Scientist: The target is an anti-sigma F factor antagonist from Oscillospiraceae: MEISVLIKNKTLIVSLTGELDHHSAKEVKDMVEEVIKNRGVKNLIFDFSKLSFMDSSGIGVVIGRYKLITAMGGNVAIVSCSRNIDRLLKMSGITKLIATYDSLKGALKTIQEEIS

The starting binder is an antibody Fv: VH: QVQLQQSDAELVKPGASVKISCKASGYTFEYYAMHWAKQKPEQGLEWIGYIFPIVDRTKYNEKFKGKATLTADKSSSTAYMQLNSLTSEDSAVYFCKRADGDHWGQGTTLTVSS VL: DIQMTQSPASLSVSVGETVTITCRASENIFNALAWYQQKQGKSPQLLVYAASKLADGVPSRFSGSGSGTQYSLKINSLQSEDFGSYYCQHNYGESYTFGGGTRLEIK

Structure prediction before any mutation:
């Protein structure tokens, strides 16, 4: 699993390549939380376009960061291009809380419009 | 253009320490982990560890815990690897590599000689 | 830690031949596997990522395949510039282990 970040207009984009499961969930949680705390981030985008696998530990990371960001008055979005990931997001109930997009461009456009 | 410029070759005595640098340019340094690898002459690559500069998070191959210490200076966009208690087994070429994609430093040759 | 076993360790072949190099992981790595080429005296260069995806600028005579614990790199119609060393590396979880390497020599 590899993580990269991008901060644009107080929006943190976290890009994951590989897996978000019980082997990697704690690292992702701790890293994202530390960036939010230290960098004045208001909004969060999970970019799952390169994510190949996610389990219930990954669902917990998403929900926990959603609660943190919304408590601060911010918004969360997810980018997903995989049928398997989309199915997991829907079955977990995440799609009832968090908008999903098929591109990072679409997610950024919506989240930045909601900020202003 | 992403570029990783490593420090020059080192010749050191057994028992010494050395600090190898990897200066990054052409991207936002703190947004990507920096990996390090070891390659002895005519042998394979070994992963040493990484540092993620935005949070100063390190991860090490267990084999290199206590041997290698990874640090990063965000203000100079430079990653460092310190190798301690050098022996002839530490003589190798050391590479830095940015996570995500195919961005390698040119390598730094370390020779540990009495 | 996940062990990576790469074979063969060396191979002597002629230009125009087809080669297959294999990597076996000690447990499932869910296609989290890369292939690198390294020419003598140079840094490694990425050929394949995610087991089967060709890196930009890599000739189509290279292909990666496999799943689970078994992965392969195939070079069709070997060219003179393809000799050198080849390494697999898994990047599953929090470790990034290389295979032992394959030295490809031109006969």
């Amino acid at each position: 699993m590899e993580i990269s970040v991008l901060i644009k207009n107080k929006t943190l984009i976290v890009s994951l390549t590989g897996e978000l499961d019980h082997h990697s969930a704690k690292e992702v949680k701790d890293m994202v939380e530390e960036v939010i705390k230290n960098r004045g981030v208001k909004n969060l985008i999970f970019d799952f376009s390169k994510l190949s696998f996610m389990d219930s530990s990954g669902i917990g990371v998403v929900i926990g960061r959603y609660k943190l960001i919304t408590a601060m008055g911010g918004n969360v979005a997810i980018v997903s291009c995989s049928r398997n990931i989309d199915r997991l997001l829907k079955m977990s109930g995440i799609t009832k809380l968090i908008a999903t997009y098929d591109s990072l461009k679409g997610a950024l456009k919506t989240i930045q419009e909601e900020i202003s | 253009q992403v570029q990783l410029q490593q420090s020059d070759a080192e010749l050191v005595k057994p028992g010494a320490s050395v600090k190898i640098s990897c200066k990054a340019s052409g991207y936002t340094f703190e947004y990507y982990a920096m990996h390090w690898a070891k390659q002895k002459p005519e042998q394979g690559l070994e992963w040493i560890g990484y540092i993620f500069p935005i949070v100063d998070r390190t991860k090490y191959n267990e084999k290199f815990k206590g041997k290698a210490t990874l640090t990063a200076d965000k203000s100079s966009s430079t990653a460092y690897m310190q190798l301690n208690s050098l022996t002839s087994e530490d003589s190798a070429v050391y590479f830095c590599k940015r996570a995500d994609g195919d961005h390698w430093g040119q390598g730094t040759t370390l020779t540990v000689s009495s | 830690d996940i062990q990576m076993t790469q074979s063969p360790a060396s191979l002597s072949v002629s230009v125009g031949e087809t080669v297959t190099i294999t990597c076996r992981a000690s447990e499932n790595i869910f296609n989290a596997l890369a292939w690198y080429q390294q020419k003598q005296g140079k840094s490694p260069q990425l050929l394949v990522y995610a087991a089967s995806k060709l890196a930009d600028g890599v000739p189509s005579r290279f292909s990666g395949s496999g799943s689970g614990t078994q992965y392969s790199l195939k070079i069709n119609s070997l060219q003179s510039e393809d000799f050198g060393s080849y390494y697999c590396q898994h990047n599953y979880g929090e470790s990034y282990t290389f295979g032992g390497g394959t030295r490809l020599e031109i006969k």

How does it sit?

Colleague: All structures and binding outcomes here are computed, not measured. Numbering runs sequentially along each chain, with HC for heavy and LC for light; unprefixed residues are the target's. HC Y31 pairs backbone to backbone with the strand at V5, while HC CDR-H2 covers I3, V5 and the helix from E27 to V35. LC CDR-L3 meets M1 and the E19 to H23 loop. Each trial is compared with the reference, the best design so far.

Scientist: If the binder carried LC Y92E, would predicted binding get stronger?

Colleague: No, it would weaken sharply. LC Y92, in CDR-L3, packs against E19 and H23 and hydrogen-bonds to D21. The variant has no reliable pose, plausibly because glutamate brings negative charge to an acidic loop.

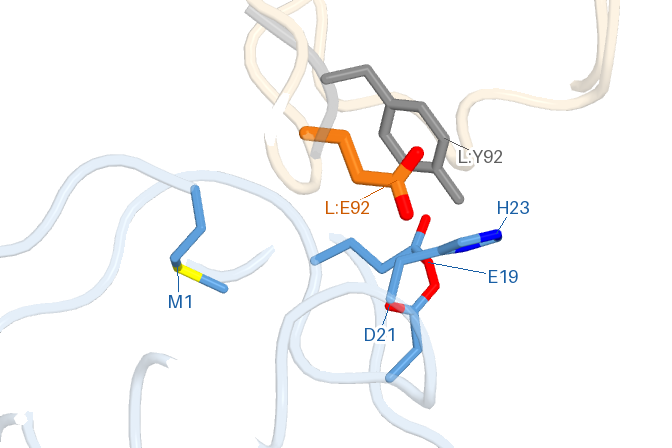
LC Y92E near E19, D21 and H23, with the old side chain gray, the new one orange and target residues blue. The close-ups each come from a single predicted structure, whose polar contacts are dashed; the description keeps to bonds found in a majority of the models.

Scientist: Tell me if LC Y92W compromises modelled binding.

Colleague: Yes, severely, and the complex becomes uncertain. Tryptophan stays aromatic, but is probably too broad or poorly shaped to bond with D21.

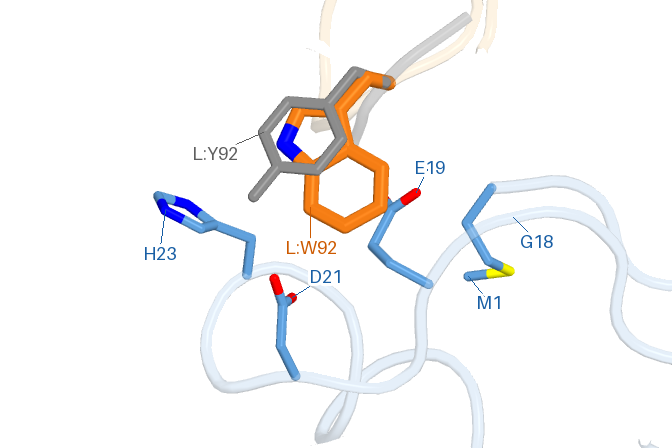
LC Y92W, overlaid on the reference pose, near E19, D21 and H23.

Scientist: Is the target expected to be bound less tightly after LC N91E?

Colleague: Yes, far less tightly, with no dependable placement. LC N91 bonds to M1 backbone to backbone. A longer, acidic side chain may clash with nearby E2.

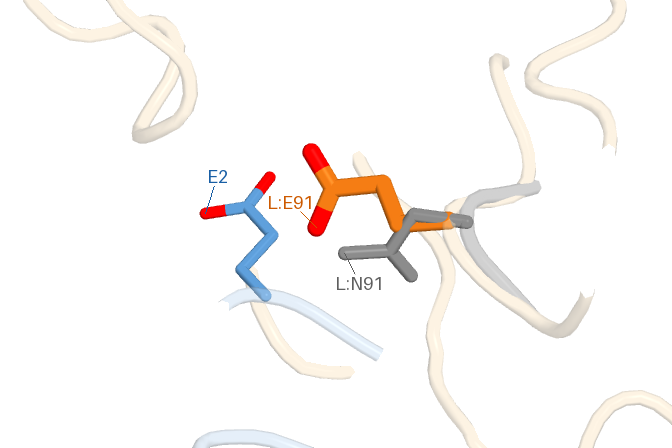
LC N91E, overlaid on the reference pose, beside E2.

Scientist: Would LC F30H+N91S strengthen predicted binding?

Colleague: Yes, greatly, and this becomes the reference. In CDR-L1, LC F30 only grazes S52, whereas histidine packs against F53. LC S91 keeps the M1 backbone bond, and E2 trades its hydrogen bond with HC D100 for one with HC H35. Neither edit can take the credit alone.

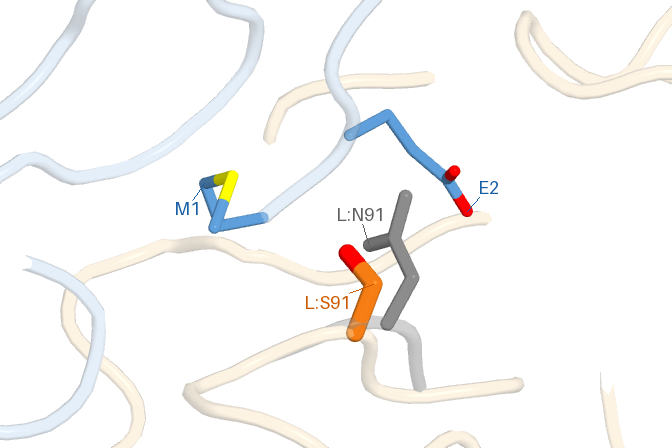
LC N91S beside M1 and E2.

Scientist: Tell me if LC S91D+G93S compromises binding in the prediction.

Colleague: Yes, badly, leaving no trustworthy pose. In the reference, LC S91 holds M1 and the LC G93 backbone bonds to E19. Aspartate might repel E2, or serine might strain a turn that needs glycine.

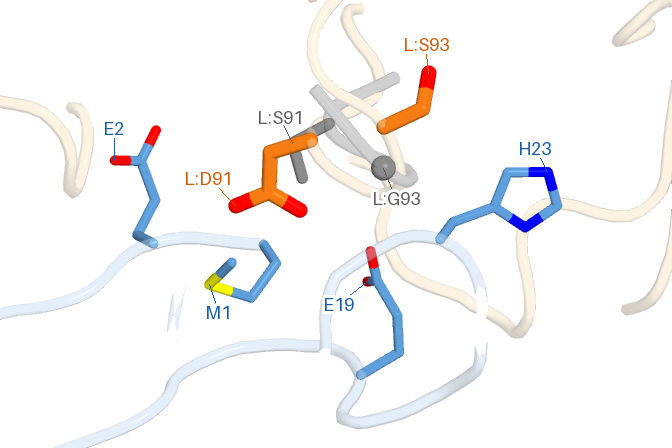
LC S91D+G93S, overlaid on the reference pose, near M1, E2 and E19.

Scientist: Will the modelled grip be looser after LC S91W+G93N?

Colleague: Yes, much looser, and again the pose is unresolved. Both side chains grow, perhaps crowding the backbone bonds to M1 and E19, though their effects can't be separated.

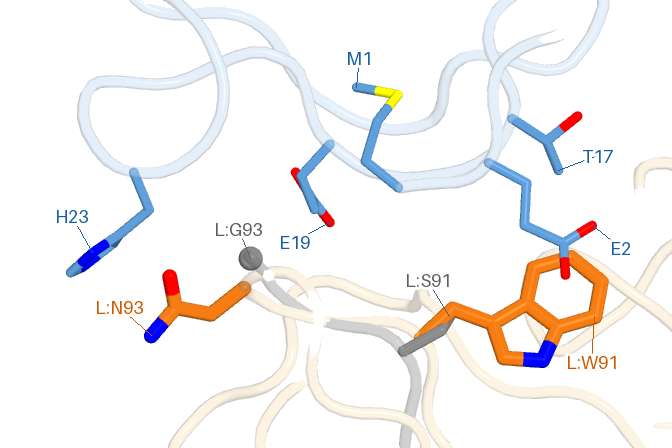
LC S91W+G93N near M1, E2 and E19.

Scientist: With HC Y50G, would predicted binding get stronger?

Colleague: No, it would drop steeply. HC Y50, in CDR-H2, hydrogen-bonds to E27 on the helix. Glycine can't supply that bond and likely leaves a cavity; no convincing complex emerges.

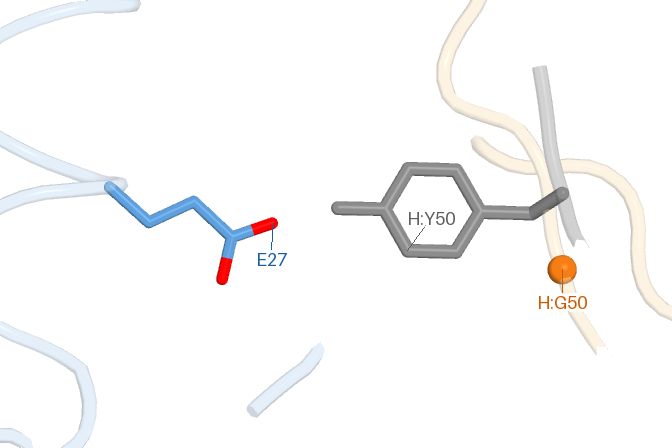
HC Y50G beside E27.

Scientist: Does HC F52V+I54F compromise computed binding?

Colleague: Yes, heavily. HC F52 rests on I3 and M31, and HC I54 on V5 and V35, a hydrophobic patch between strand and helix. The variant's placement is unclear. Shrinking one side chain and enlarging the other may spoil the fit, although both remain nonpolar.

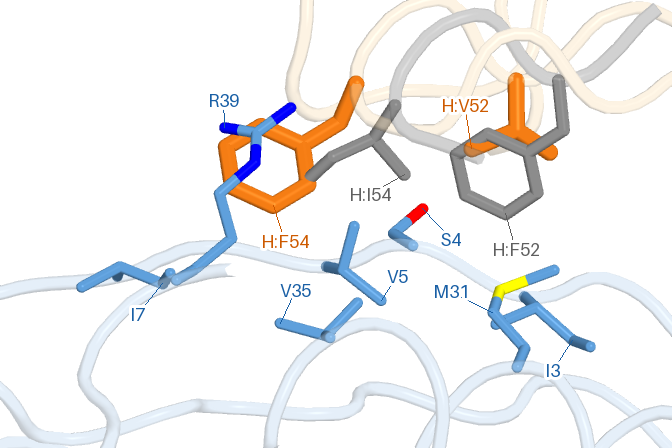
HC F52V+I54F near I3, V5, M31 and V35.

Scientist: Should we expect the target to be bound less tightly after HC R57G?

Colleague: Yes, less tightly. HC R57, in CDR-H2, only brushes E27, D30 and M31, and glycine makes no lasting contact. New contacts, including a salt bridge from HC K59 to E27, don't compensate. Arginine's charge may help near this acidic helix even without a fixed partner.

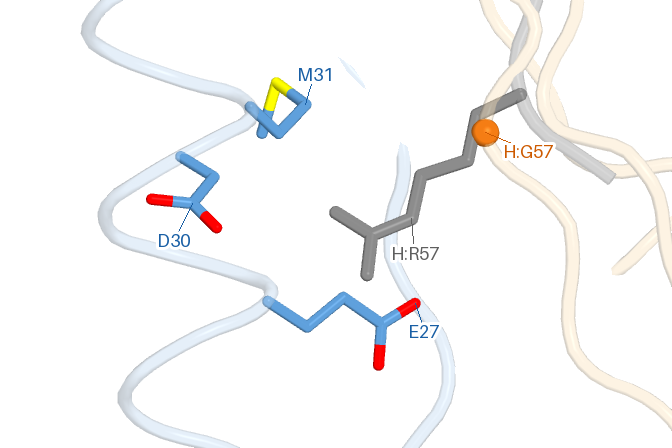
HC R57G near E27, D30 and M31.

Scientist: If it carried LC Y96D, would modelled binding improve?

Colleague: No, it would fall a long way, with no credible pose. LC Y96, in CDR-L3, hydrogen-bonds to the M1 backbone. Aspartate probably can't reach that far, and it adds negative charge near E2.

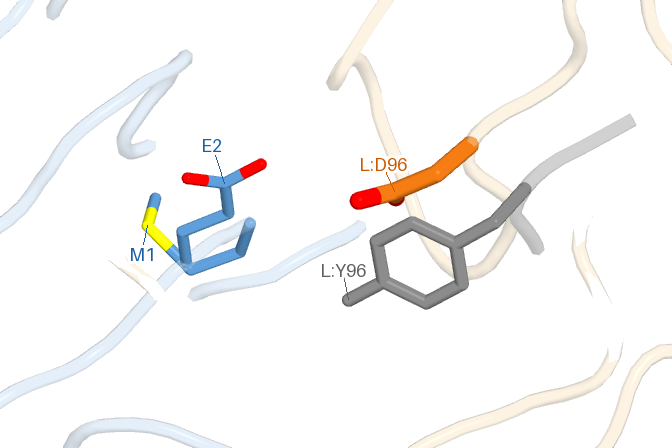
LC Y96D near M1 and E2.

Scientist: Tell me if LC Y96Q compromises predicted binding.

Colleague: Yes, though less than aspartate does. Glutamine bonds to E2 instead of M1, and other LC contacts appear at S49, K50 and S52. Together, the two trials suggest that tyrosine's ring and its reach to M1 matter.

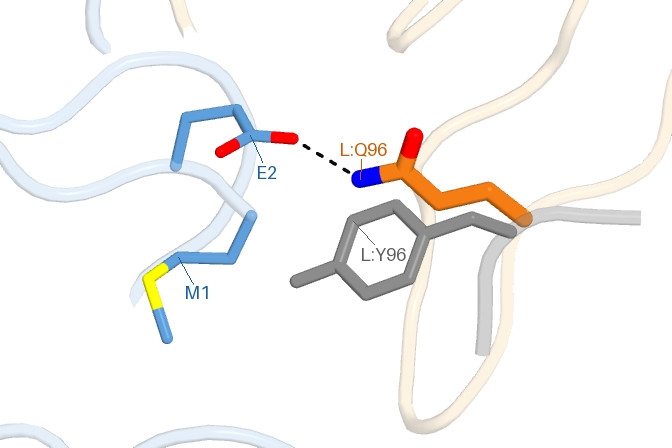
LC Y96Q near M1 and E2.

Scientist: Is the target predicted to be bound less tightly after LC Y92K?

Colleague: No, about equally tightly, so the reference stays. Lysine still packs on E19 and H23, and replaces tyrosine's hydrogen bonds to D21 and H23 with a salt bridge to D21. Given glutamate and tryptophan earlier, this position seems to need a donor that fits against D21, aromatic or not.

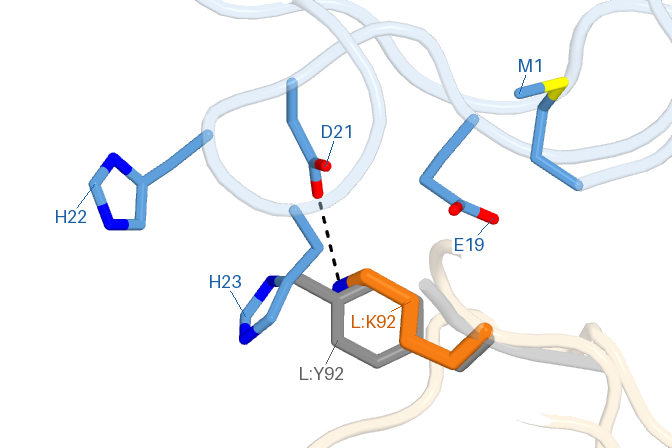
LC Y92K near E19, D21 and H23.

Scientist: Would HC I54L make computed binding stronger?

Colleague: No, much weaker, and the pose becomes doubtful. Leucine is the same size as isoleucine but branches differently, so the fit against V5 and V35 may be very particular. The contacts don't explain so large a loss.

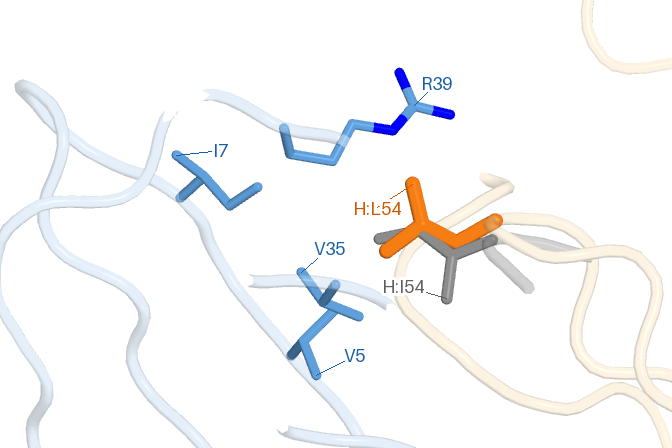
HC I54L near V5 and V35.

Scientist: Tell me if HC E30Q compromises expected binding.

Colleague: Yes, drastically, with no settled pose. HC E30, in CDR-H1, forms a salt bridge with R39. Glutamine keeps the shape without the charge, which likely matters all the more because positive HC K74 also lies near R39.

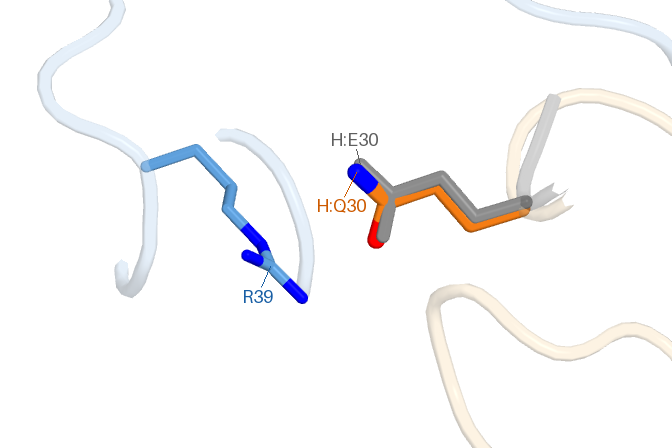
HC E30Q beside R39.

Scientist: Will the target be held less tightly in the model after HC A33Q?

Colleague: No, more tightly, making this the reference. HC A33, in CDR-H1, hardly reaches I3. Glutamine packs against E2 and I3 and bonds to the I3 backbone, apparently filling spare room along the strand. E2 loses its bond to HC H35 but gains a salt bridge with HC K97, packing from HC A99 and a backbone bond from HC D100.

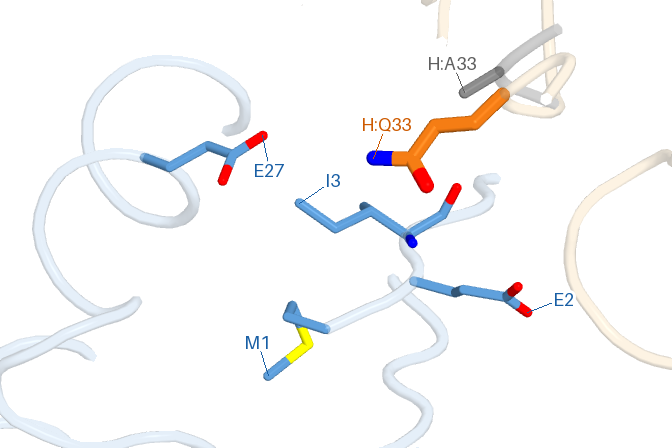
HC A33Q near E2 and I3.

Scientist: With HC Y31E and LC N31H together, would predicted binding get stronger?

Colleague: No, it would weaken greatly, and the placement is unreliable. HC Y31 lies across V5, L6 and I7, while LC N31 just skims S52. Losing the ring over that nonpolar stretch is the likelier cause, but neither edit is isolated.

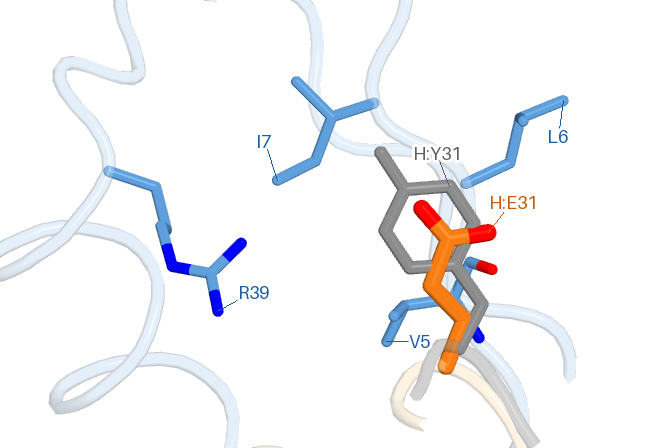
HC Y31E near V5, L6 and I7.

Scientist: Tell me if HC D100N compromises modelled binding.

Colleague: It doesn't; it strengthens it, and the edit is kept. HC D100, in CDR-H3, has a backbone bond to E2 and a salt bridge with K50. Asparagine gives up that bridge, keeps the backbone bond, packs on E2 and S4, and hydrogen-bonds to S4, T17 and the S15 backbone. LC Y92 loses its H23 bond. The amide probably suits this spot because it can donate hydrogen bonds and doesn't repel E2.

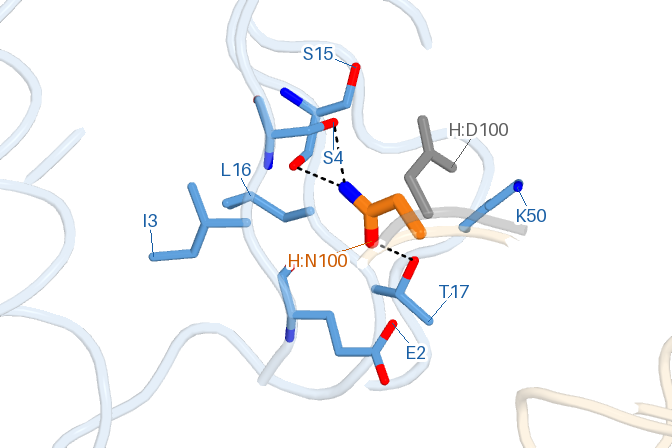
HC D100N near E2, S4, S15, T17 and K50.

Scientist: Which design is best overall?

Colleague: The one carrying HC A33Q+D100N and LC F30H+N91S, predicted to bind far better than the start, with a confident interface: VH: QVQLQQSDAELVKPGASVKISCKASGYTFEYYQMHWAKQKPEQGLEWIGYIFPIVDRTKYNEKFKGKATLTADKSSSTAYMQLNSLTSEDSAVYFCKRANGDHWGQGTTLTVSS VL: DIQMTQSPASLSVSVGETVTITCRASENIHNALAWYQQKQGKSPQLLVYAASKLADGVPSRFSGSGSGTQYSLKINSLQSEDFGSYYCQHSYGESYTFGGGTRLEIK

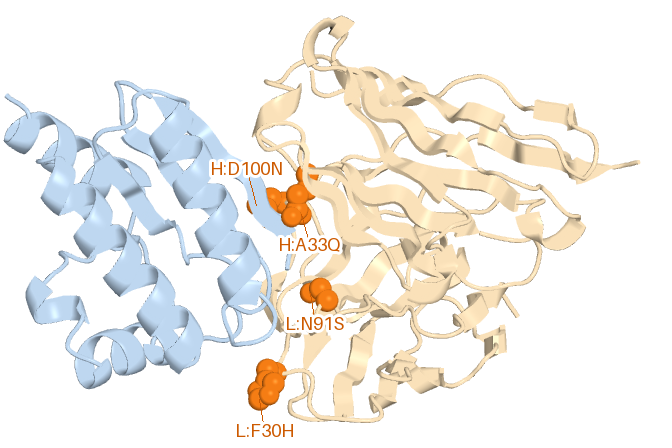
The final complex, with the target pale blue, the binder pale orange and side chains differing from the start as orange spheres.

Scientist: What does this target want from a binder?

Colleague: The predictions favor a binder that follows its first strand: tyrosine at HC 31 over V5 to I7, neutral amides at HC 33 and HC 100 bonding around I3 and S4, and tyrosine at LC 96 reaching M1. The hydrophobic patch suits HC F52 and HC I54. Charged residues favor complementary partners: HC E30 for R39, HC Y50 and HC R57 along the acidic helix, and tyrosine or lysine at LC 92 for D21. LC H30 and a small LC S91 are favored as a pair, with glycine retained at LC 93.

The predictions argue against acidic side chains near E2 or the E19 to D21 loop, extra bulk in LC CDR-L3, and cutting HC CDR-H2 side chains back to glycine. Even conservative edits fare poorly at HC 30 and HC 54.